# Minibinder mutations against a GIY-YIG nuclease family protein

The target was a GIY-YIG nuclease family protein from Thalassorhabdomicrobium marinisediminis.

Target sequence: MGRGARIYLFRIELVDRPVLKLGHSSDPERRLLQQLGPAARDTGEVLRAIDMKTGHAALVAEKRAHRTMRTEHPEWVVPPEEFAGQINTKSEIYEIEALEFLLSLMDEIEAEARKDTTSDPEEPDLEPD

Starting binder sequence: SFLIAQLAAIDDIGDTLEFLYENFDELVKYMSIREIYDMIKRQHPGVDPADLRGYLKELAKDEPGGKAEEILAALDEIEAEDAAQ

The two are predicted to dock like this:
Amino acid sequence: MGRGARIYLFRIELVDRPVLKLGHSSDPERRLLQQLGPAARDTGEVLRAIDMKTGHAALVAEKRAHRTMRTEHPEWVVPPEEFAGQINTKSEIYEIEALEFLLSLMDEIEAEARKDTTSDPEEPDLEPD
Amino acid sequence: SFLIAQLAAIDDIGDTLEFLYENFDELVKYMSIREIYDMIKRQHPGVDPADLRGYLKELAKDEPGGKAEEILAALDEIEAEDAAQ
Repeated sequence: MGRGARIYLFRIELVDRPVLKLGHSSDPERRLLQQLGPAARDTGEVLRAIDMKTGHAALVAEKRAHRTMRTEHPEWVVPPEEFAGQINTKSEIYEIEALEFLLSLMDEIEAEARKDTTSDPEEPDLEPD
Repeated sequence: SFLIAQLAAIDDIGDTLEFLYENFDELVKYMSIREIYDMIKRQHPGVDPADLRGYLKELAKDEPGGKAEEILAALDEIEAEDAAQ
């Protein structure tokens, strides 16, 4: 029953600009509301969430995505000092310009995760879309 | 500390794991890895211990200097103890 892990992408409105957060949670919409609190709930949005089999699998895929961002697009990585005091975290925060690249990475993670479910396929032939 | 109290208040295992990921460097200043492992198992009795150990090992790999090696060694000891049960 620890299988509710999802990888999510949030858009968060900082005081000065929108940014992106890539993470994992079993309930991304509830997680976002918890992070924002009641007064600020309109400053955030879940842009995408994809299912993973376990929290461990989600962390491994997420870490690989963060490594790709640091290696290929260091210019989109927001330094911690730019959000310190607004978010108390070491999570990778990204410029809004990274949006389409991060969405494509999530597509790759989702496709790879679907291949790993071939051991007990009830719907393997439903892949035409 | 404040981080320990915040961790203890989280109901959802996925939110707990994300909190760990975001705050690991600071948490390990105040708690041993064994304390963290035991707390999470108590808070979230449905968690698979092998998945939790794997998750904590992934977090520990990014710690600087000898801290990563120290934490990984402690996790190996915990794994051996769990397997001997």

All structures and effects reported here are predictions from a structural model, and none has been verified by measurement.

## Helices 2 and 4 and the loop at binder position 12

The first design, G14L/E22A, ranked lower than the starting binder and had no reliable docked structure. In binder helix 2, G14 had only grazed target S26, while E22 had formed a salt bridge with target R31. Either the added bulk or the lost charge could have been responsible.

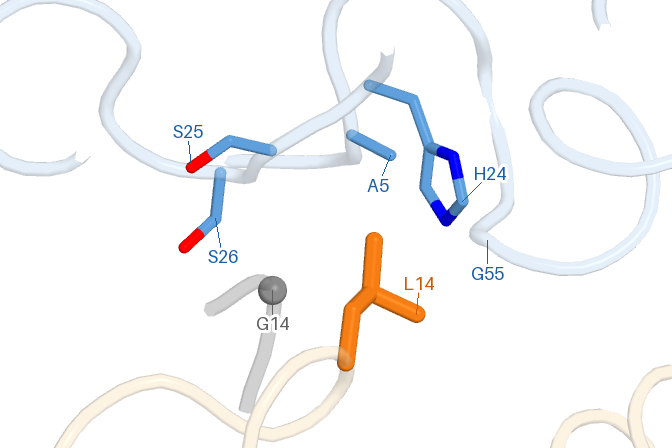
G14L near target H24, S25 and S26, with the old side chain in gray, the new one in orange and target residues in blue. In every panel, a dashed line is a polar contact in that particular model; the text counts only contacts that most of the models share.

Y55I, in helix 4, was expected to hurt binding, and the model could not place it with confidence. The tyrosine had hydrogen-bonded to target H24 and rested against target G55, H56 and L59. Isoleucine has neither a hydroxyl nor a flat ring, so hydrophobicity alone was probably insufficient.

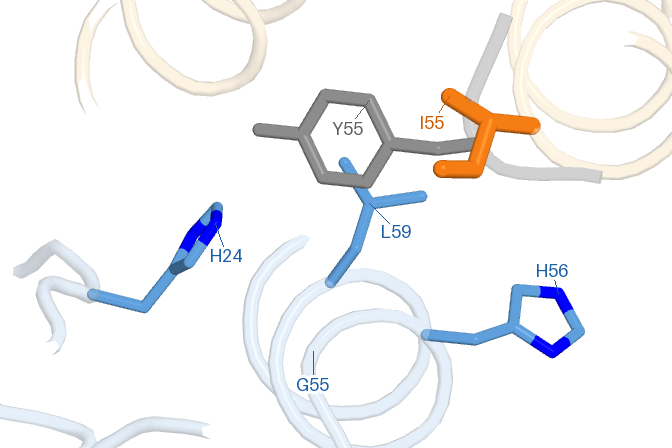
Y55I with target H24, G55, H56 and L59.

With the loop mutation D12T, the modelled interaction got weaker and the binding geometry became uncertain. D12 had hydrogen-bonded to target S26. Threonine can also form hydrogen bonds, but it is neutral and branched and may not have reproduced the carboxylate's geometry.

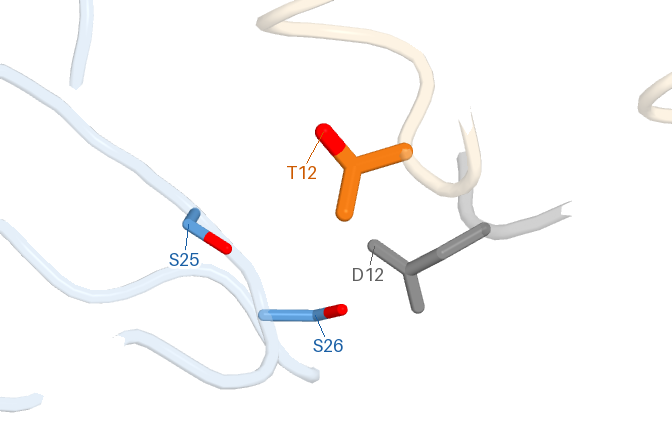
D12T overlaid on the earlier design's pose, with target S25 and S26.

E22I/D51E ranked lower, with no dependable placement on the target. Isoleucine could not keep the salt bridge to target R31, and glutamate lengthened a helix 4 side chain that had lightly touched target T54 and H56. The two effects could not be separated.

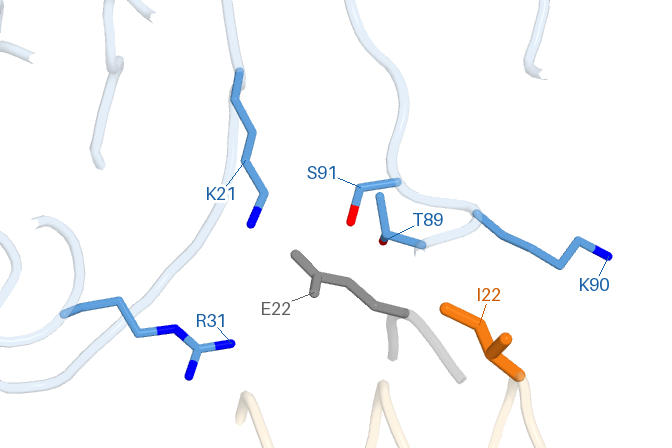
E22I overlaid on the earlier design's pose, with target R31, T89, K90 and S91.

L17I was expected to be a weaker binder, and its docking was unresolved. L17 had made only marginal contact with target H24 and G55, which offered little explanation. Isoleucine branches close to the backbone and may have fitted helix 2 less well.

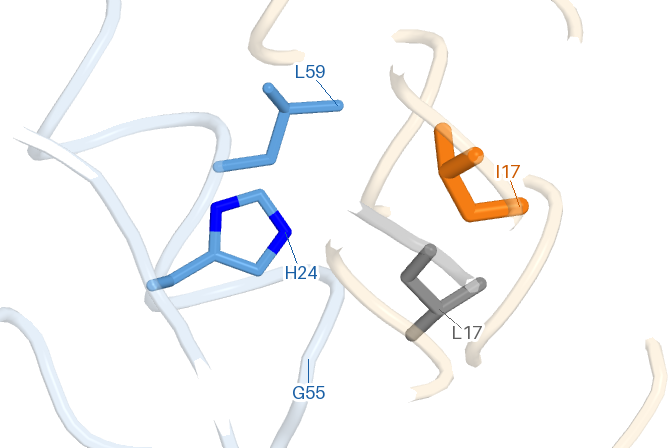
L17I overlaid on the earlier design's pose, with target H24, G55 and L59.

The modelled interaction also weakened with Y21D/Y55F, which yielded no trustworthy complex. Aspartate replaced a ring that had leaned on target L59, while phenylalanine kept the ring at binder position 55 but lacked the hydroxyl for bonding to target H24. Either loss could have mattered.

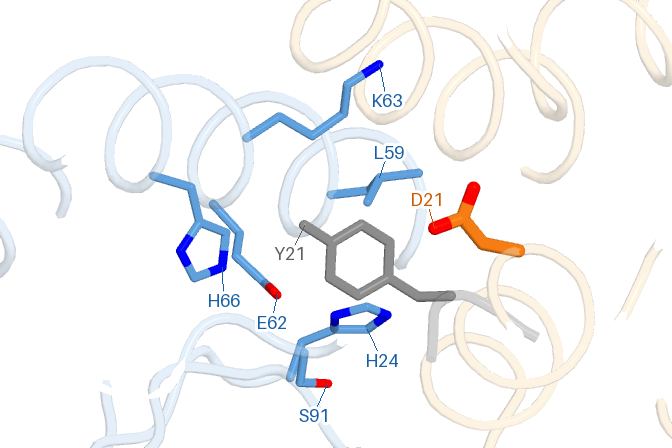
Y21D overlaid on the earlier design's pose, with target H24, L59, E62 and K63.

L17F/E18Y ranked below the starting binder and could not be docked reliably. E18 had hydrogen-bonded to target Y8 and lain against target R31 in a salt bridge. Two neighboring rings may have crowded this face of helix 2, although neither mutation was tested alone.

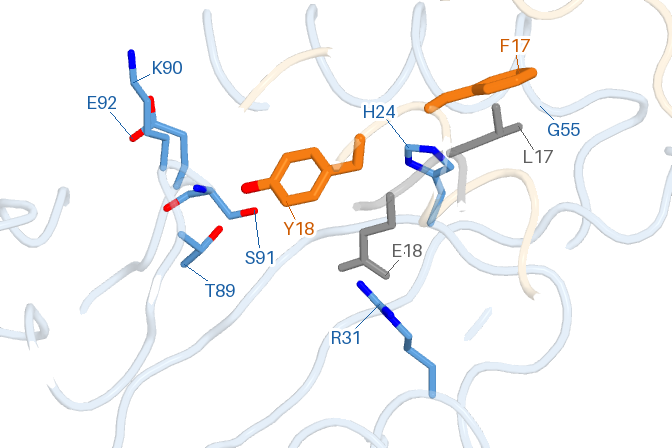
L17F/E18Y overlaid on the earlier design's pose, with target H24, R31 and G55.

D15W/Y21K was expected to hurt, again leaving the binder's position uncertain. A bulky tryptophan replaced an aspartate at the edge of target Q34, and lysine replaced the ring against target L59. This design alone could not distinguish their effects. The starting binder remained the current lead.

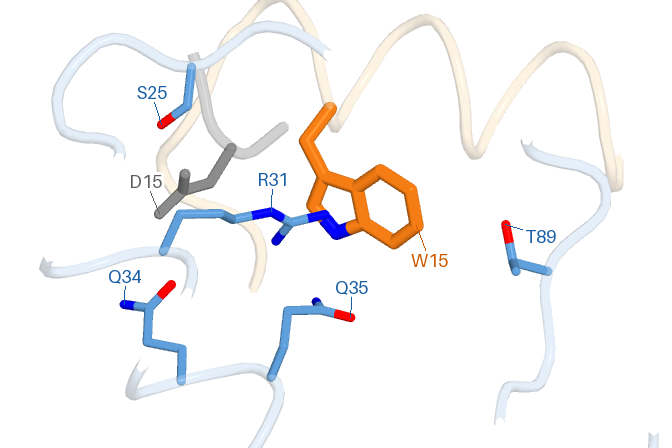
D15W overlaid on the earlier design's pose, with target R31, Q34 and Q35.

## Helix 2 beside target R31

E18N ranked far higher and became the current lead. Asparagine still lay against target R31, but gave up the salt bridge and the hydrogen bond to target Y8. Elsewhere, binder D51 gained hydrogen bonds to target T54 and the backbone of target H56. The shorter, neutral side chain may have let the binder settle more favorably, outweighing the lost ion pair.

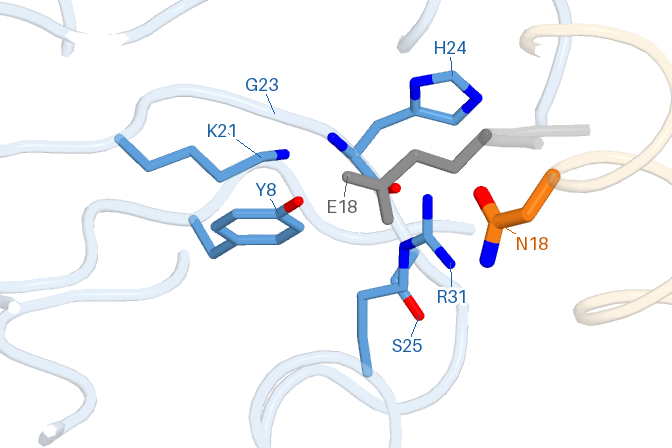
E18N with target Y8, H24, S25 and R31.

## Helix 5

E70K, made on the E18N lead, was expected to be a much weaker binder and had no reliable docked structure. E70 had made no persistent contact with the target, so the contacts did not explain the result. Reversing the charge may have disturbed the binder's own electrostatics.

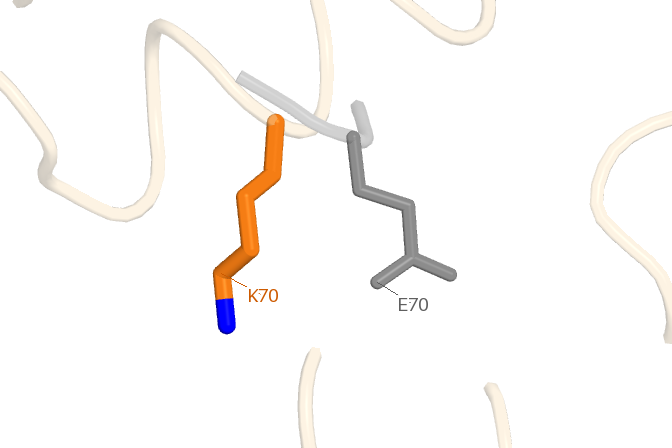
E70K overlaid on the earlier design's pose, with no target residue close enough to be drawn.

The neighboring mutation E69A ranked far lower than the current lead, and its placement was uncertain. E69 likewise lay outside the interface. Both helix 5 mutations removed a negative charge, but any role for that charge remained conjecture.

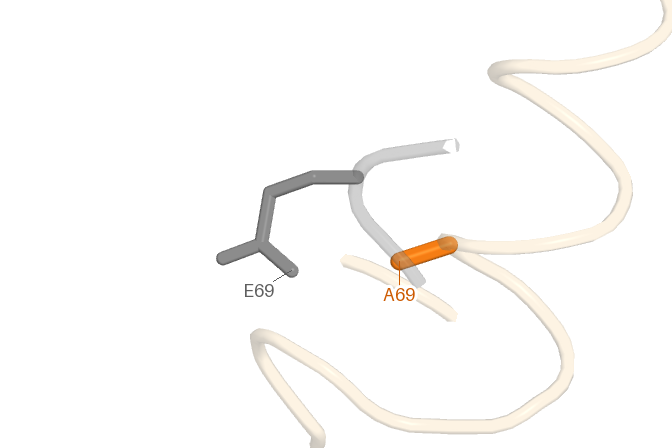
E69A overlaid on the earlier design's pose, with no target residue within drawing range.

## Helices 2 and 3

With L17Y/Q43R, the modelled interaction got much stronger, and this design became the current lead. L17 had lacked steady target contact in the previous lead, whereas Y17 packed against target G55, where the absence of a side chain can leave room for a ring. Binder Y21 gained a hydrogen bond to target S91, and binder E22 gained bonds to target T89 and the K90 backbone.

Position 43, in binder helix 3, had no lasting target contact before or after. Y17 offered the more direct explanation, but it was never separated from R43, and the earlier L17F/E18Y result cautioned against assuming that any ring would help.

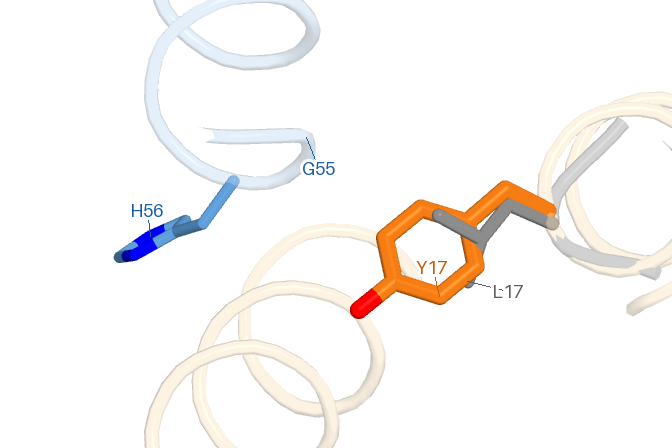
L17Y with target G55 and H56.

E22D/I33V ranked far below the new lead. The binder shifted on the target, and D22 kept the salt bridge to target R31 without the glutamate's hydrogen bonds to target Q35, T89 and the K90 backbone. Binder D15 lost its bond to target Q34, and binder Y21 moved off target H24 and L59 onto target E92. Neither isoleucine nor valine at binder position 33, in helix 3, made steady target contact.

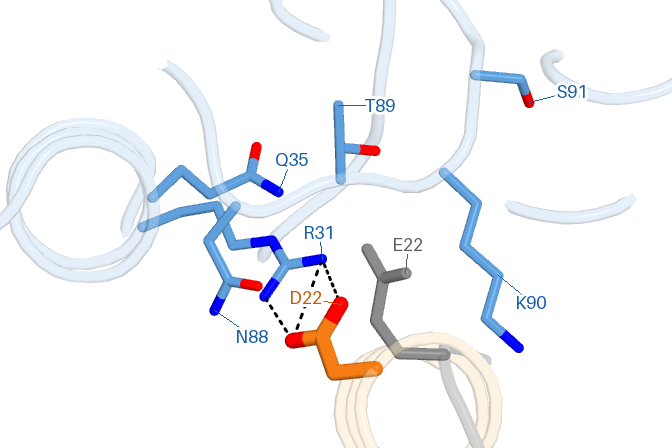
E22D, from the E22D/I33V design, with target R31, Q35, T89 and K90.

E22D alone ranked about level with the current lead and was not carried forward. Aspartate retained the salt bridge to target R31 and made a backbone hydrogen bond with target K90, but no longer bonded to target Q35 or T89. The bonds from binder N18 to the target H24 backbone and from binder Y21 to target S91 also disappeared.

The charge thus seemed to matter more than the side chain's reach. The comparison also implicated I33V, alone or in combination, in the preceding drop, perhaps through altered packing within the binder.

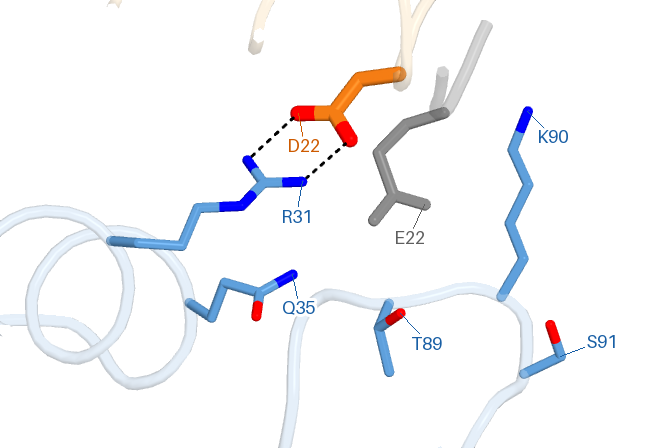
E22D with target R31, Q35, T89, K90 and S91.

Y21K left the modelled interaction essentially unchanged, and the lead was retained. Tyrosine had packed against target H24 and L59 and hydrogen-bonded to target E62 and S91. Lysine kept the L59 contact and formed salt bridges with target E62 and E92, while binder E22 lost its bonds to target T89 and the K90 backbone.

The new ion pairs apparently offset the losses. This tolerance pointed to D15W as the likelier problem in D15W/Y21K, although that design had a different parent.

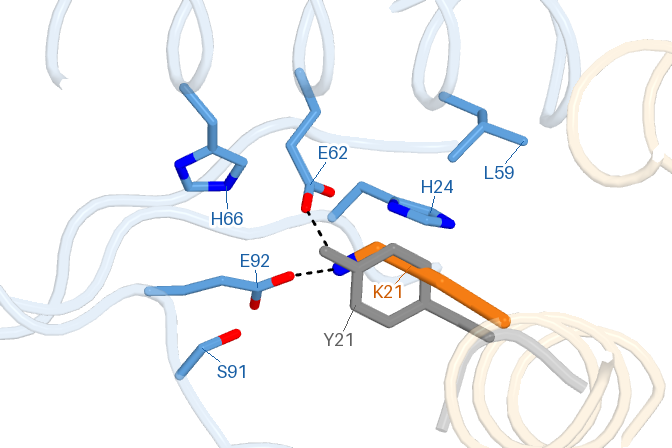
Y21K with target H24, L59, E62, S91 and E92.

## The start of helix 2 and the adjoining loop

D15E was expected to hurt binding severely, and no dependable complex emerged. In the current lead, D15 formed a salt bridge with target R30 and a hydrogen bond with target Q34. Glutamate preserved the charge, so its extra length probably misplaced the carboxylate.

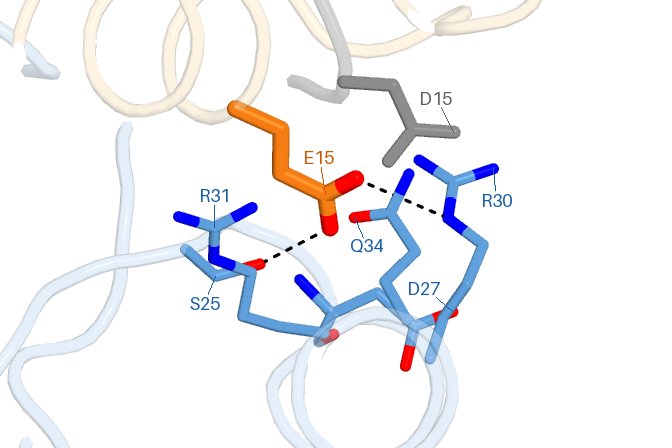
D15E with target R30, R31 and Q34.

I13V ranked far lower, with uncertain docking. I13 had no regular contact with the target, leaving no direct explanation at the interface. The smaller side chain may have loosened the packing that held helix 2 in place.

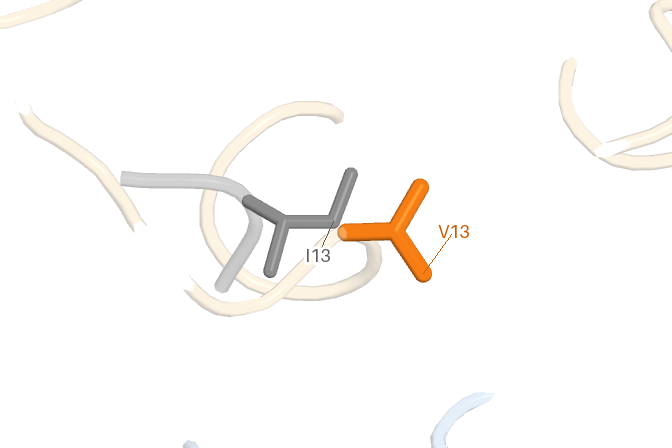
I13V, with no target residue near enough to be drawn.

The modelled interaction became much weaker with D12E, which could not be positioned confidently. In the current lead, D12 formed a salt bridge with target R30. Together with D12T, this suggested that the loop needed both the charge and the short reach of aspartate.

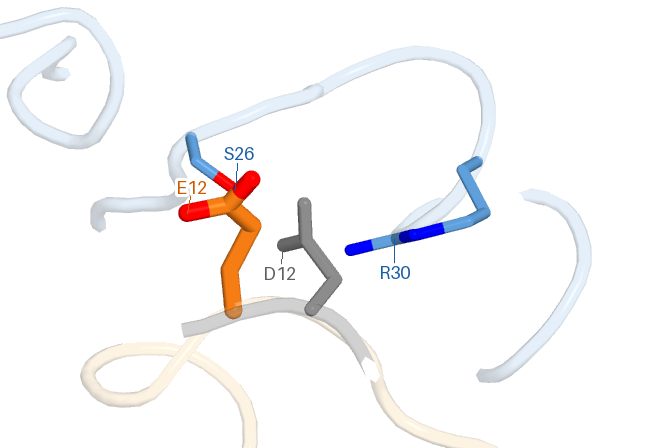
D12E with target S26 and R30.

## The complex and the target's preferences

The best design overall carried L17Y/E18N/Q43R. It ranked far higher than the starting binder and had a confidently predicted interface.

Final binder sequence: SFLIAQLAAIDDIGDTYNFLYENFDELVKYMSIREIYDMIKRRHPGVDPADLRGYLKELAKDEPGGKAEEILAALDEIEAEDAAQ

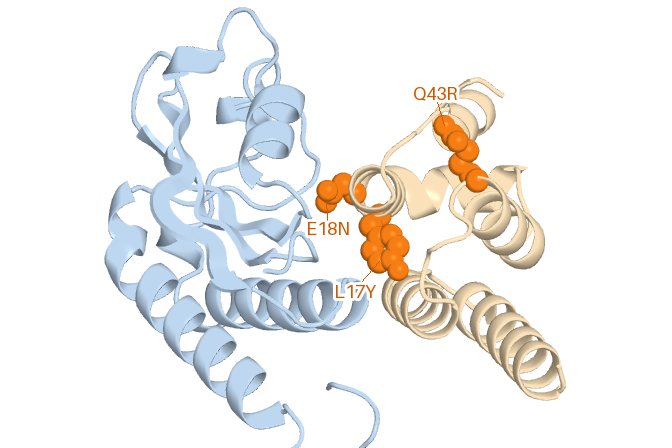
The whole final complex, with the target in pale blue, the binder in pale orange and side chains that differ from the start as orange spheres.

The predictions favored acidic binder residues facing the target's arginines: aspartate at positions 12 and 15 for R30, and either glutamate or aspartate at 22 for R31. Position 18 did better with a small, neutral amide, which lay against target R31 and bonded to the target H24 backbone.

Around target H24, G55 and L59, the predictions favored tyrosine at binder position 55 and, in combination with R43, at 17. Position 21 accepted tyrosine or lysine, each pairing a nonpolar stretch for target L59 with a polar tip for target E62. In helix 4, binder D51 bonded to target T54 and the nearby backbone, binder G54 bonded to target H56, binder L59 met target L59, and binder E58 and D62 paired with target K63. None of these helix 4 residues was varied alone.

The predictions argued against lengthening the aspartates at binder positions 12 and 15, placing threonine at 12, or placing isoleucine at 17 or 55. They also favored keeping binder I13, E69, E70 and probably I33, even though none made steady contact with the target.